Client: The target is a Pseudonocardia protein of the Asp23 family (cell envelope-related function), possibly just one domain of it: MARVIFGDAAVARIAAAVAAEVPGVESLRPDLSQALLGLVGAEPVRGATAAVREGRAEVVLTVVTTLGHNPRDLCVAVQRAVAERLRRETGLVATVTVTVADILL

The starting nanobody, numbered sequentially along its chain, is: QVQLQESGGGLVQPGGSLRLSCIASGRTLSDFTVGWFRQVPGKERTFVSGISASGGSTYYVNSVKGRFTISRDRAKNTVYLQMNSLKPEDTAVYYCAALYIPTLKLYWGQGTQVTVSS

Modelled complex:
């Protein structure tokens, strides 16, 4: 029986796709850590960075929103949506860190 | 948890050289992937060069290849950036960054100014 194993890039892709669907997320922005991850062969994923270990995932997202959205509420919504989707699709328990990099007018 | 201190910046003529140092305290850098970034006022911080925790992999953006060399001294808990053949466009604040991959924690130094002026 084949076992599906989710690596860093696959988890980051799921996280980015889910984050982009949350109302109030205008776009995702690259995290500066991605340049350093390239040194160890990590596949770049636009807008999300993930590290998977021992049934857990660390996920970092940087989002851009627009005026009229509460950044704190947006971050919570993104965190919840990403963590729930990752649990459902991968079984991983995720720690999701969301930063709002910009608020567009 | 880890503190980074850059030094070695200054004013230099075009074609000159500087060596930047990033000294870590609190933890050894041997577990970190370390890089140099630079920032011009009003612009976003951009990647310059990096070195893996093992020291087996290094990377340079195209604009600095052949001129800059990143290295580590594990005994001194220090990462260096040797900058040769400096150009006015290299003028920026240079920041050391250390990434602990298992947690994705990225630690920053305070920055050191490099000014290349004709």
């Amino acid at each position: 029986m084949a076992r599906v194993i989710f690596g860093d890039a696959a988890v980051a892709r799921i996280a980015a796709a889910v984050a982009a669907e949350v109302p109030g997320v205008e776009s995702l922005r690259p995290d500066l850590s991605q340049a350093l991850l390239g040194l160890v062969g990590a596949e770049p994923v636009r807008g999300a960075t993930a590290a998977v270990r021992e049934g857990r995932a660390e996920v970092v997202l940087t989002v851009v929103t627009t005026l009229g959205h509460n950044p704190r509420d947006l971050c919570v919504a993104v965190q919840r949506a990403v963590a729930e989707r990752l649990r459902r699709e991968t079984g991983l328990v995720a720690t999701v860190t969301v930063t709002v990099a910009d608020i567009l007018l | 948890q880890v503190q980074l201190q850059e030094s070695g910046g200054g004013l230099v003529q075009p074609g000159g050289s500087l060596r930047l140092s990033c000294i870590a305290s609190g933890r050894t850098l041997s577990d970190f992937t370390v890089g140099w970034f630079r920032q011009v006022p009003g612009k976003e911080r951009t990647f310059v060069s990096g070195i893996s925790a093992s020291g087996g992999s290094t990377y340079y953006v195209n604009s600095v290849k052949g001129r800059f060399t990143i290295s580590r001294d594990r005994a001194k808990n220090t990462v260096y950036l040797q900058m040769n053949s400096l150009k006015p466009e290299d003028t920026a604040v240079y920041y050391c960054a250390a990434l602990y991959i298992p947690t994705l924690k990225l630690y920053w130094g305070q920055g050191t100014q490099v000014t290349v002026s004709s």

Consultant: Every structure and every shift in binding discussed here is computed, not measured.

Client: How does p.Thr33Phe alter the way the binder recognises the target?

Consultant: Predicted recognition worsens sharply. Binder Thr33, in CDR1, rests against the target's helical Leu36 and Leu39. With phenylalanine, no reliable binding pose emerges, so the ring is probably too bulky for that spot.

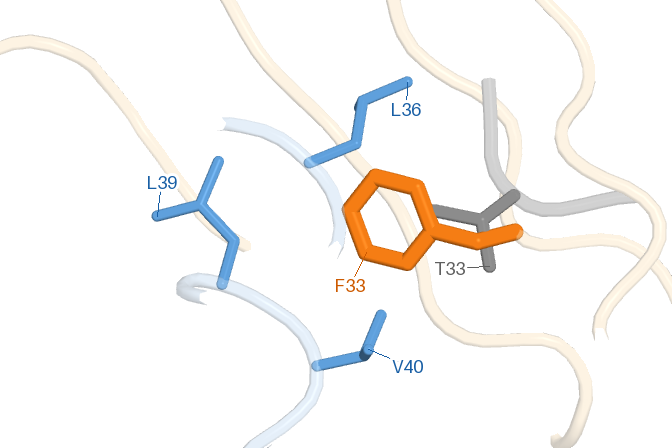
p.Thr33Phe near target Leu36, Leu39 and Val40, with the old side chain gray, the new one orange and target residues blue. The close-ups each come from a single predicted structure, whose polar contacts are dashed; some don't hold up in repeat predictions, and the text doesn't count them.

Client: Can you tell me whether p.Leu104Gly improves or worsens binding?

Consultant: It worsens predicted binding greatly. Binder Leu104, in CDR3, bridges the target's helical Leu37 and strand residues Thr49, Ala50, Ala51, Glu58 and Val60. Glycine has no side chain to cover that largely nonpolar patch, which likely explains why the pose becomes uncertain.

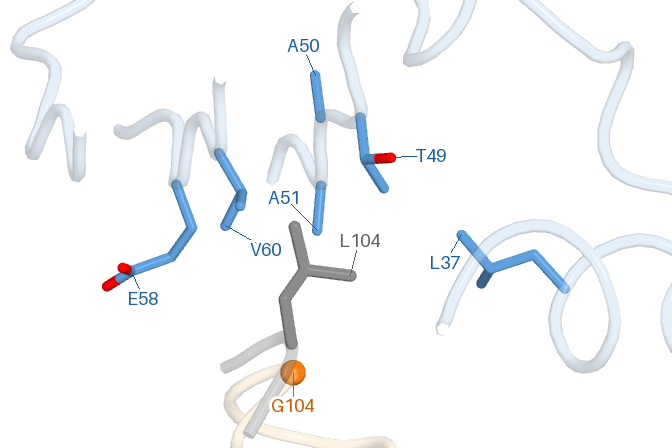
p.Leu104Gly, overlaid on the earlier pose, with target Leu37, Thr49, Ala51 and Val60.

Client: Assess whether p.Val34Tyr + p.Ile51Pro + p.Leu104Asn damages binding.

Consultant: It does; modelled binding suffers badly, with no dependable pose. Binder Val34 and Ile51 only graze target Leu36 and Leu39, respectively. Polar asparagine may suit Leu104's patch poorly, but the tyrosine or proline could also disturb the nanobody's fold.

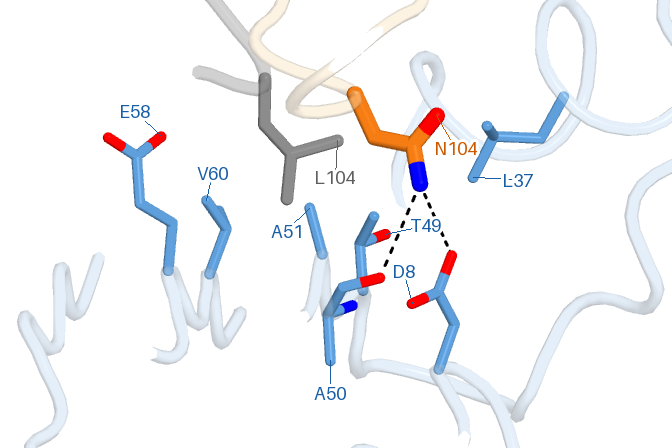
p.Leu104Asn among target Leu37, Thr49, Ala51 and Val60.

Client: Would p.Tyr59Leu + p.Pro102Leu + p.Leu104Met strengthen the binder's grip?

Consultant: No, the predicted grip is far weaker and the placement uncertain. Binder Tyr59, in CDR2, lay against target Leu39, while Pro102 brushed target Ala51 and Glu58. Methionine keeps position 104 hydrophobic, but it is unbranched, and losing proline may loosen CDR3. No single change can be blamed.

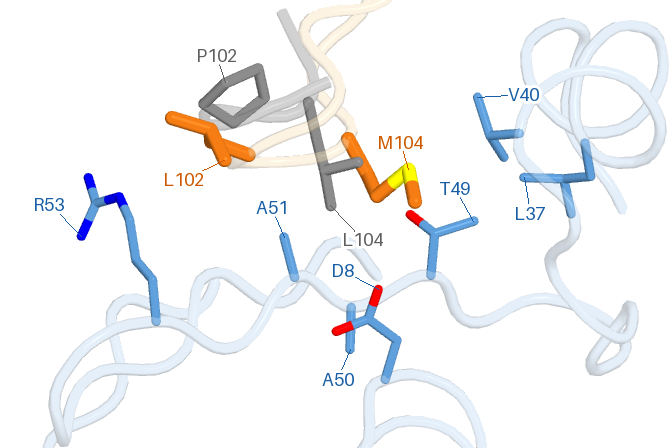
p.Leu104Met and p.Pro102Leu near target Leu37, Val40, Thr49 and Ala51.

Client: What's the binding outcome of p.Ser52Asn + p.Tyr59His + p.Leu99Tyr?

Consultant: A predicted improvement, so this becomes the working design. Binder Asn52 skims target Leu39 as serine did, and His59 keeps tyrosine's contact with it. In CDR3, Tyr99 meets target Ser33, Leu36 and Leu37, as leucine did. Its ring may cover them better, but the contacts don't explain the gain or single out one change. Binder Leu104 even loses target Leu37, and binder Leu106 loses target Leu32.

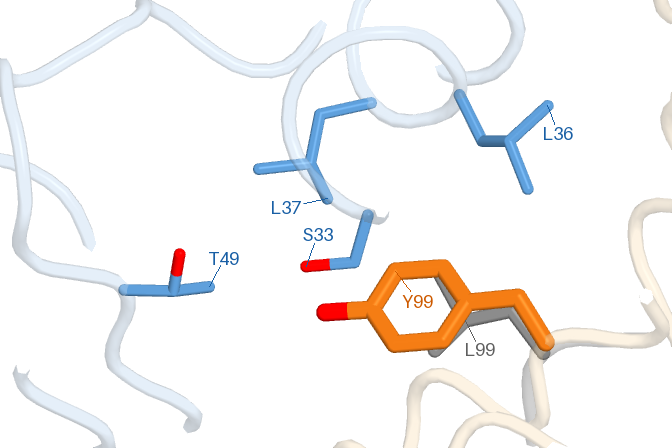
p.Leu99Tyr beside target Ser33, Leu36, Leu37 and Thr49.

Client: How does p.Leu106Ala affect recognition?

Consultant: Recognition is predicted to worsen greatly. Binder Leu106, in CDR3, sits against target Ser33, and with alanine no convincing pose remains. Leucine's bulk may seal this edge of the interface or brace the loop.

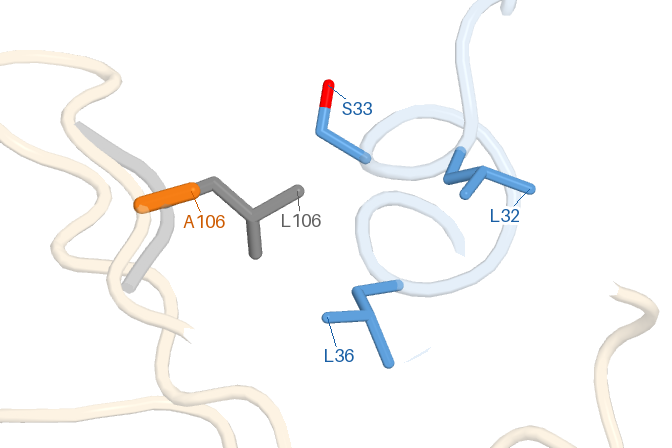
p.Leu106Ala, overlaid on the earlier pose, with target Leu32, Ser33 and Leu36.

Client: Does p.Val34Phe + p.Gly50Ala + p.Pro102Leu improve or worsen binding?

Consultant: It worsens predicted binding markedly, leaving the pose unresolved. All three binder residues made only glancing contacts: Val34 with target Leu36, Gly50 with Leu36 and Leu39, and Pro102 with Ala51 and Glu58. They may matter more for the binder's shape, which larger side chains could distort.

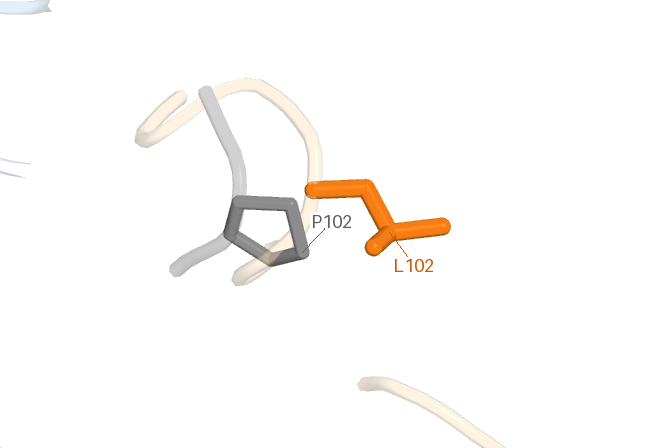
p.Pro102Leu, overlaid on the earlier pose, with no target residue close enough to draw.

Client: Assess whether p.Gly35Val + p.Ser57Val + p.Tyr99Ile damages binding.

Consultant: It does; computed binding drops steeply, without a trustworthy pose. Binder Gly35 and Ser57 lightly touched target Leu36 and Leu39, respectively, so valines might crowd the helix. Isoleucine, branching near the backbone, might also fit Tyr99's place against target Ser33, Leu36 and Leu37 poorly.

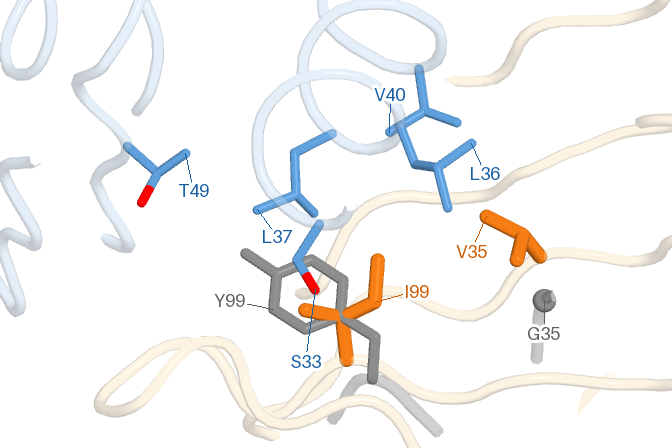
p.Tyr99Ile and p.Gly35Val near target Ser33, Leu36 and Leu37.

Client: Would p.Ile101Phe strengthen the grip?

Consultant: Yes, it strengthens predicted binding and joins the working design. Binder Ile101, in CDR3, was packing only against target Val40. Phenylalanine keeps that contact and adds target Asp8, Leu37, Ala42 and Ala51, while binder Leu106 regains target Leu32. The broad ring appears to fill a mostly hydrophobic hollow between helix and strand.

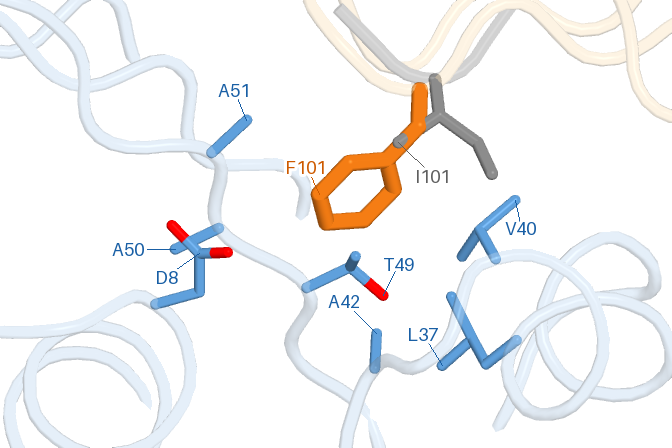
p.Ile101Phe among target Asp8, Leu37, Val40, Ala42 and Ala51.

Client: What's the outcome of p.Thr33Ile + p.Gly50Leu + p.Leu104Met?

Consultant: A large predicted reduction, with no settled pose. Binder positions 33 and 50 both gain bulk facing target Leu36 and Leu39, where room may be scarce. Methionine also replaces the leucine lying across target Thr49 to Ala51 and Glu58 to Val60. Any of these could be responsible.

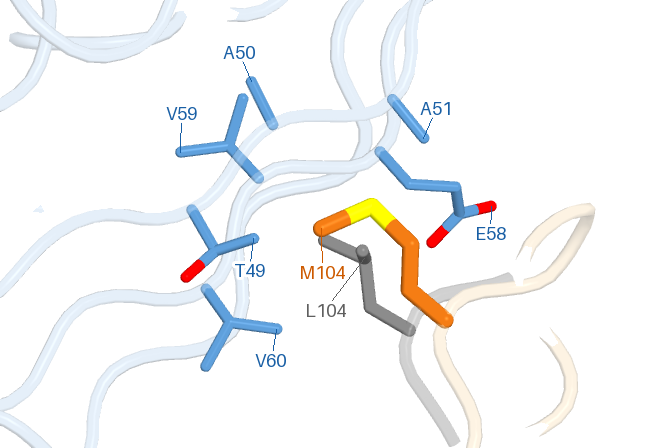
p.Leu104Met, overlaid on the earlier pose, with target Thr49, Ala51, Glu58 and Val60.

Client: How does p.Thr58Gln alter recognition?

Consultant: Predicted recognition is essentially unchanged, so the working design keeps threonine. Either residue at this binder CDR2 position just brushes target Leu39, suggesting that the side chain contributes little.

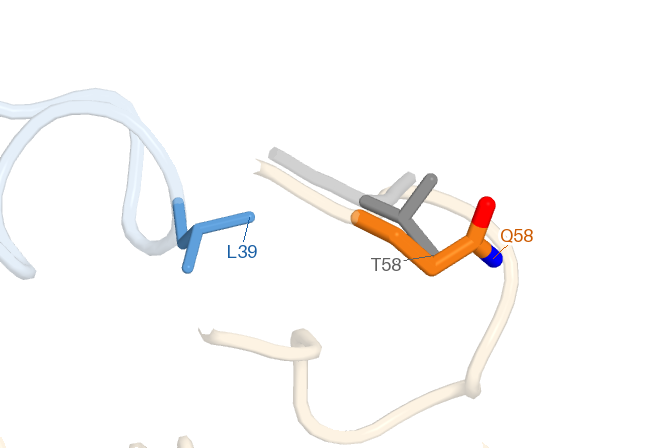
p.Thr58Gln near target Leu39.

Client: Can you tell me whether p.Asn52Ala + p.Tyr99Val + p.Leu106Gly improves or worsens binding?

Consultant: It worsens modelled binding substantially. Binder Asn52 packs against target Leu39 in the working design, whereas alanine merely grazes target Val40. Val99 keeps target Ser33 and Leu36 but misses Leu37, and Gly106 gives up target Leu32 and Ser33. Binder Phe47 also loses target Ala35, and Phe101 loses target Asp8 and Ala51. Shrinking three side chains seems to loosen the wider interface.

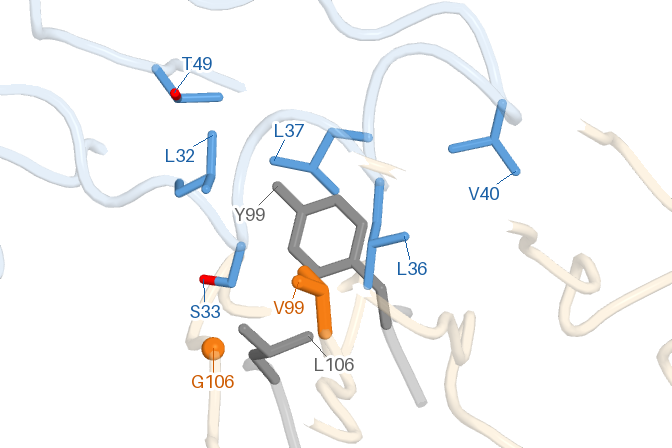
p.Tyr99Val and p.Leu106Gly near target Leu32, Ser33, Leu36 and Leu37.

Client: Assess whether p.Phe101Gly damages binding.

Consultant: It does; predicted binding suffers heavily. The ring's contacts with target Asp8, Leu37, Val40, Ala42 and Ala51 dwindle to a faint touch on Ala51. This lone change supports the idea that the hollow needs filling.

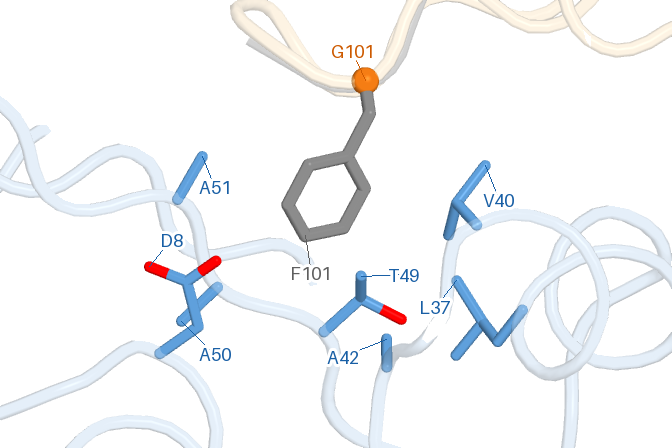
p.Phe101Gly with target Asp8, Leu37, Val40, Ala42 and Ala51.

Client: Would p.Tyr99Gln strengthen the grip?

Consultant: No, the expected grip weakens drastically, and no clear pose is found. Leucine and tyrosine at binder position 99 both lay against target Ser33, Leu36 and Leu37. Glutamine's flexible, polar side chain is probably a poor partner for those target leucines.

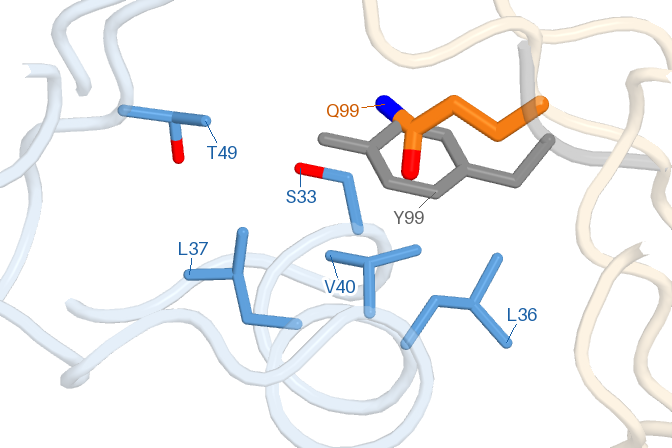
p.Tyr99Gln beside target Ser33, Leu36 and Leu37.

Client: What's the binding outcome of p.Tyr99Pro + p.Leu104Met + p.Leu106Ser?

Consultant: A steep predicted reduction, with the binder's placement in doubt. Three CDR3 anchors change together: Tyr99 on the target helix, Leu104 on the target strands, and Leu106 on target Leu32 and Ser33. Proline may bend the loop and serine offers little nonpolar surface, though their effects can't be separated from methionine's.

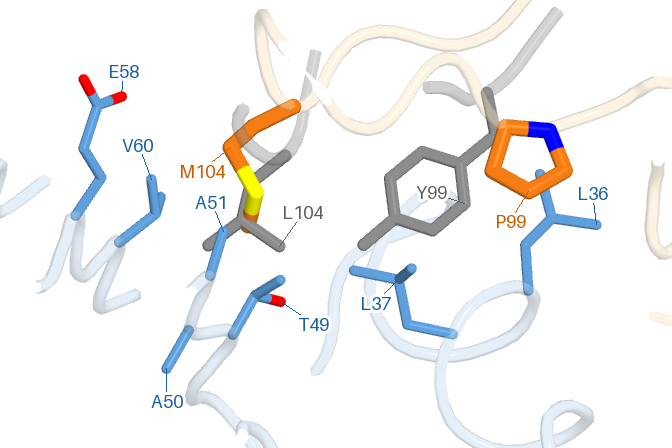
p.Leu104Met and p.Tyr99Pro near target Leu36, Leu37, Thr49 and Val60.

Client: How does p.Ser57Trp + p.Phe101Ser + p.Leu106Thr alter recognition?

Consultant: Predicted recognition worsens considerably. Binder Trp57 only skims target Gly38 and Leu39, adding little to serine's touch. Ser101 leaves the hollow, just grazing target Ala51. Thr106 hydrogen-bonds to target Ser33 but loses Leu32. Binder Tyr99 trades target Ser33 for Val40, and His59 loses target Leu39. The new hydrogen bond apparently cannot offset the lost packing.

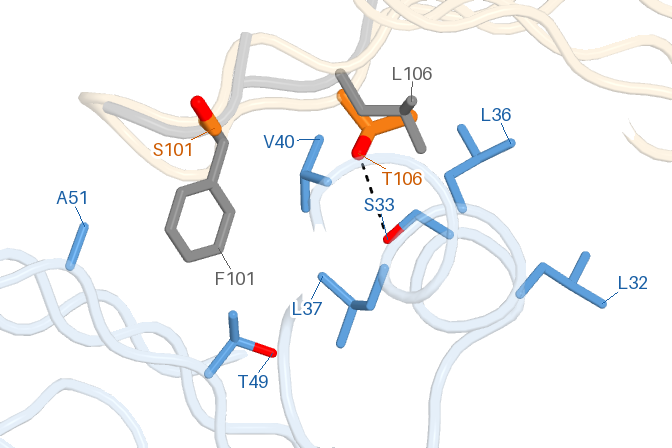
p.Phe101Ser and p.Leu106Thr near target Leu32, Ser33, Leu37, Val40 and Ala51.

Client: Which design comes out best overall?

Consultant: The one carrying p.Ser52Asn + p.Tyr59His + p.Leu99Tyr + p.Ile101Phe, which is predicted to bind far better than the start, with a confidently modelled interface: QVQLQESGGGLVQPGGSLRLSCIASGRTLSDFTVGWFRQVPGKERTFVSGINASGGSTHYVNSVKGRFTISRDRAKNTVYLQMNSLKPEDTAVYYCAAYYFPTLKLYWGQGTQVTVSS

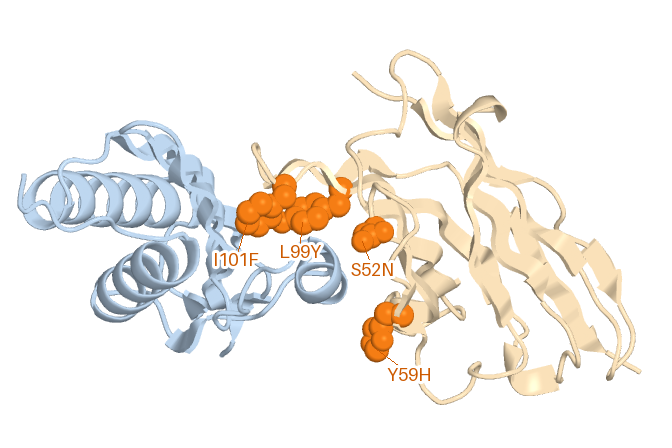
The whole final complex, target pale blue and binder pale orange, with side chains that differ from the start as orange spheres.

Client: What does this target want from a binder?

Consultant: The predictions favor hydrophobic cover for its helix from Leu32 to Val40 and the neighbouring strands. Binder CDR3 supplies much of it: an aromatic ring at 101 in the hollow, leucine at 104 on the strands, leucine at 106 by target Leu32 and Ser33, and a large, mostly nonpolar residue such as tyrosine at 99.

Binder framework residues Phe37, Arg45, Phe47 and Trp108 together cover target Leu32, Ala35 and Leu36, though their importance is untested. Around target Leu39, the predictions favor a compact Thr33 on the binder, alongside Asn52 and His59, two changes seen only together with Tyr99.

They argue against stripping the side chains at binder 101, 104 or 106, glutamine at 99, and a bulky ring at 33. Enlarging Val34, Gly35 or Gly50, or replacing Pro102, also looks risky, although that evidence comes only from combined changes.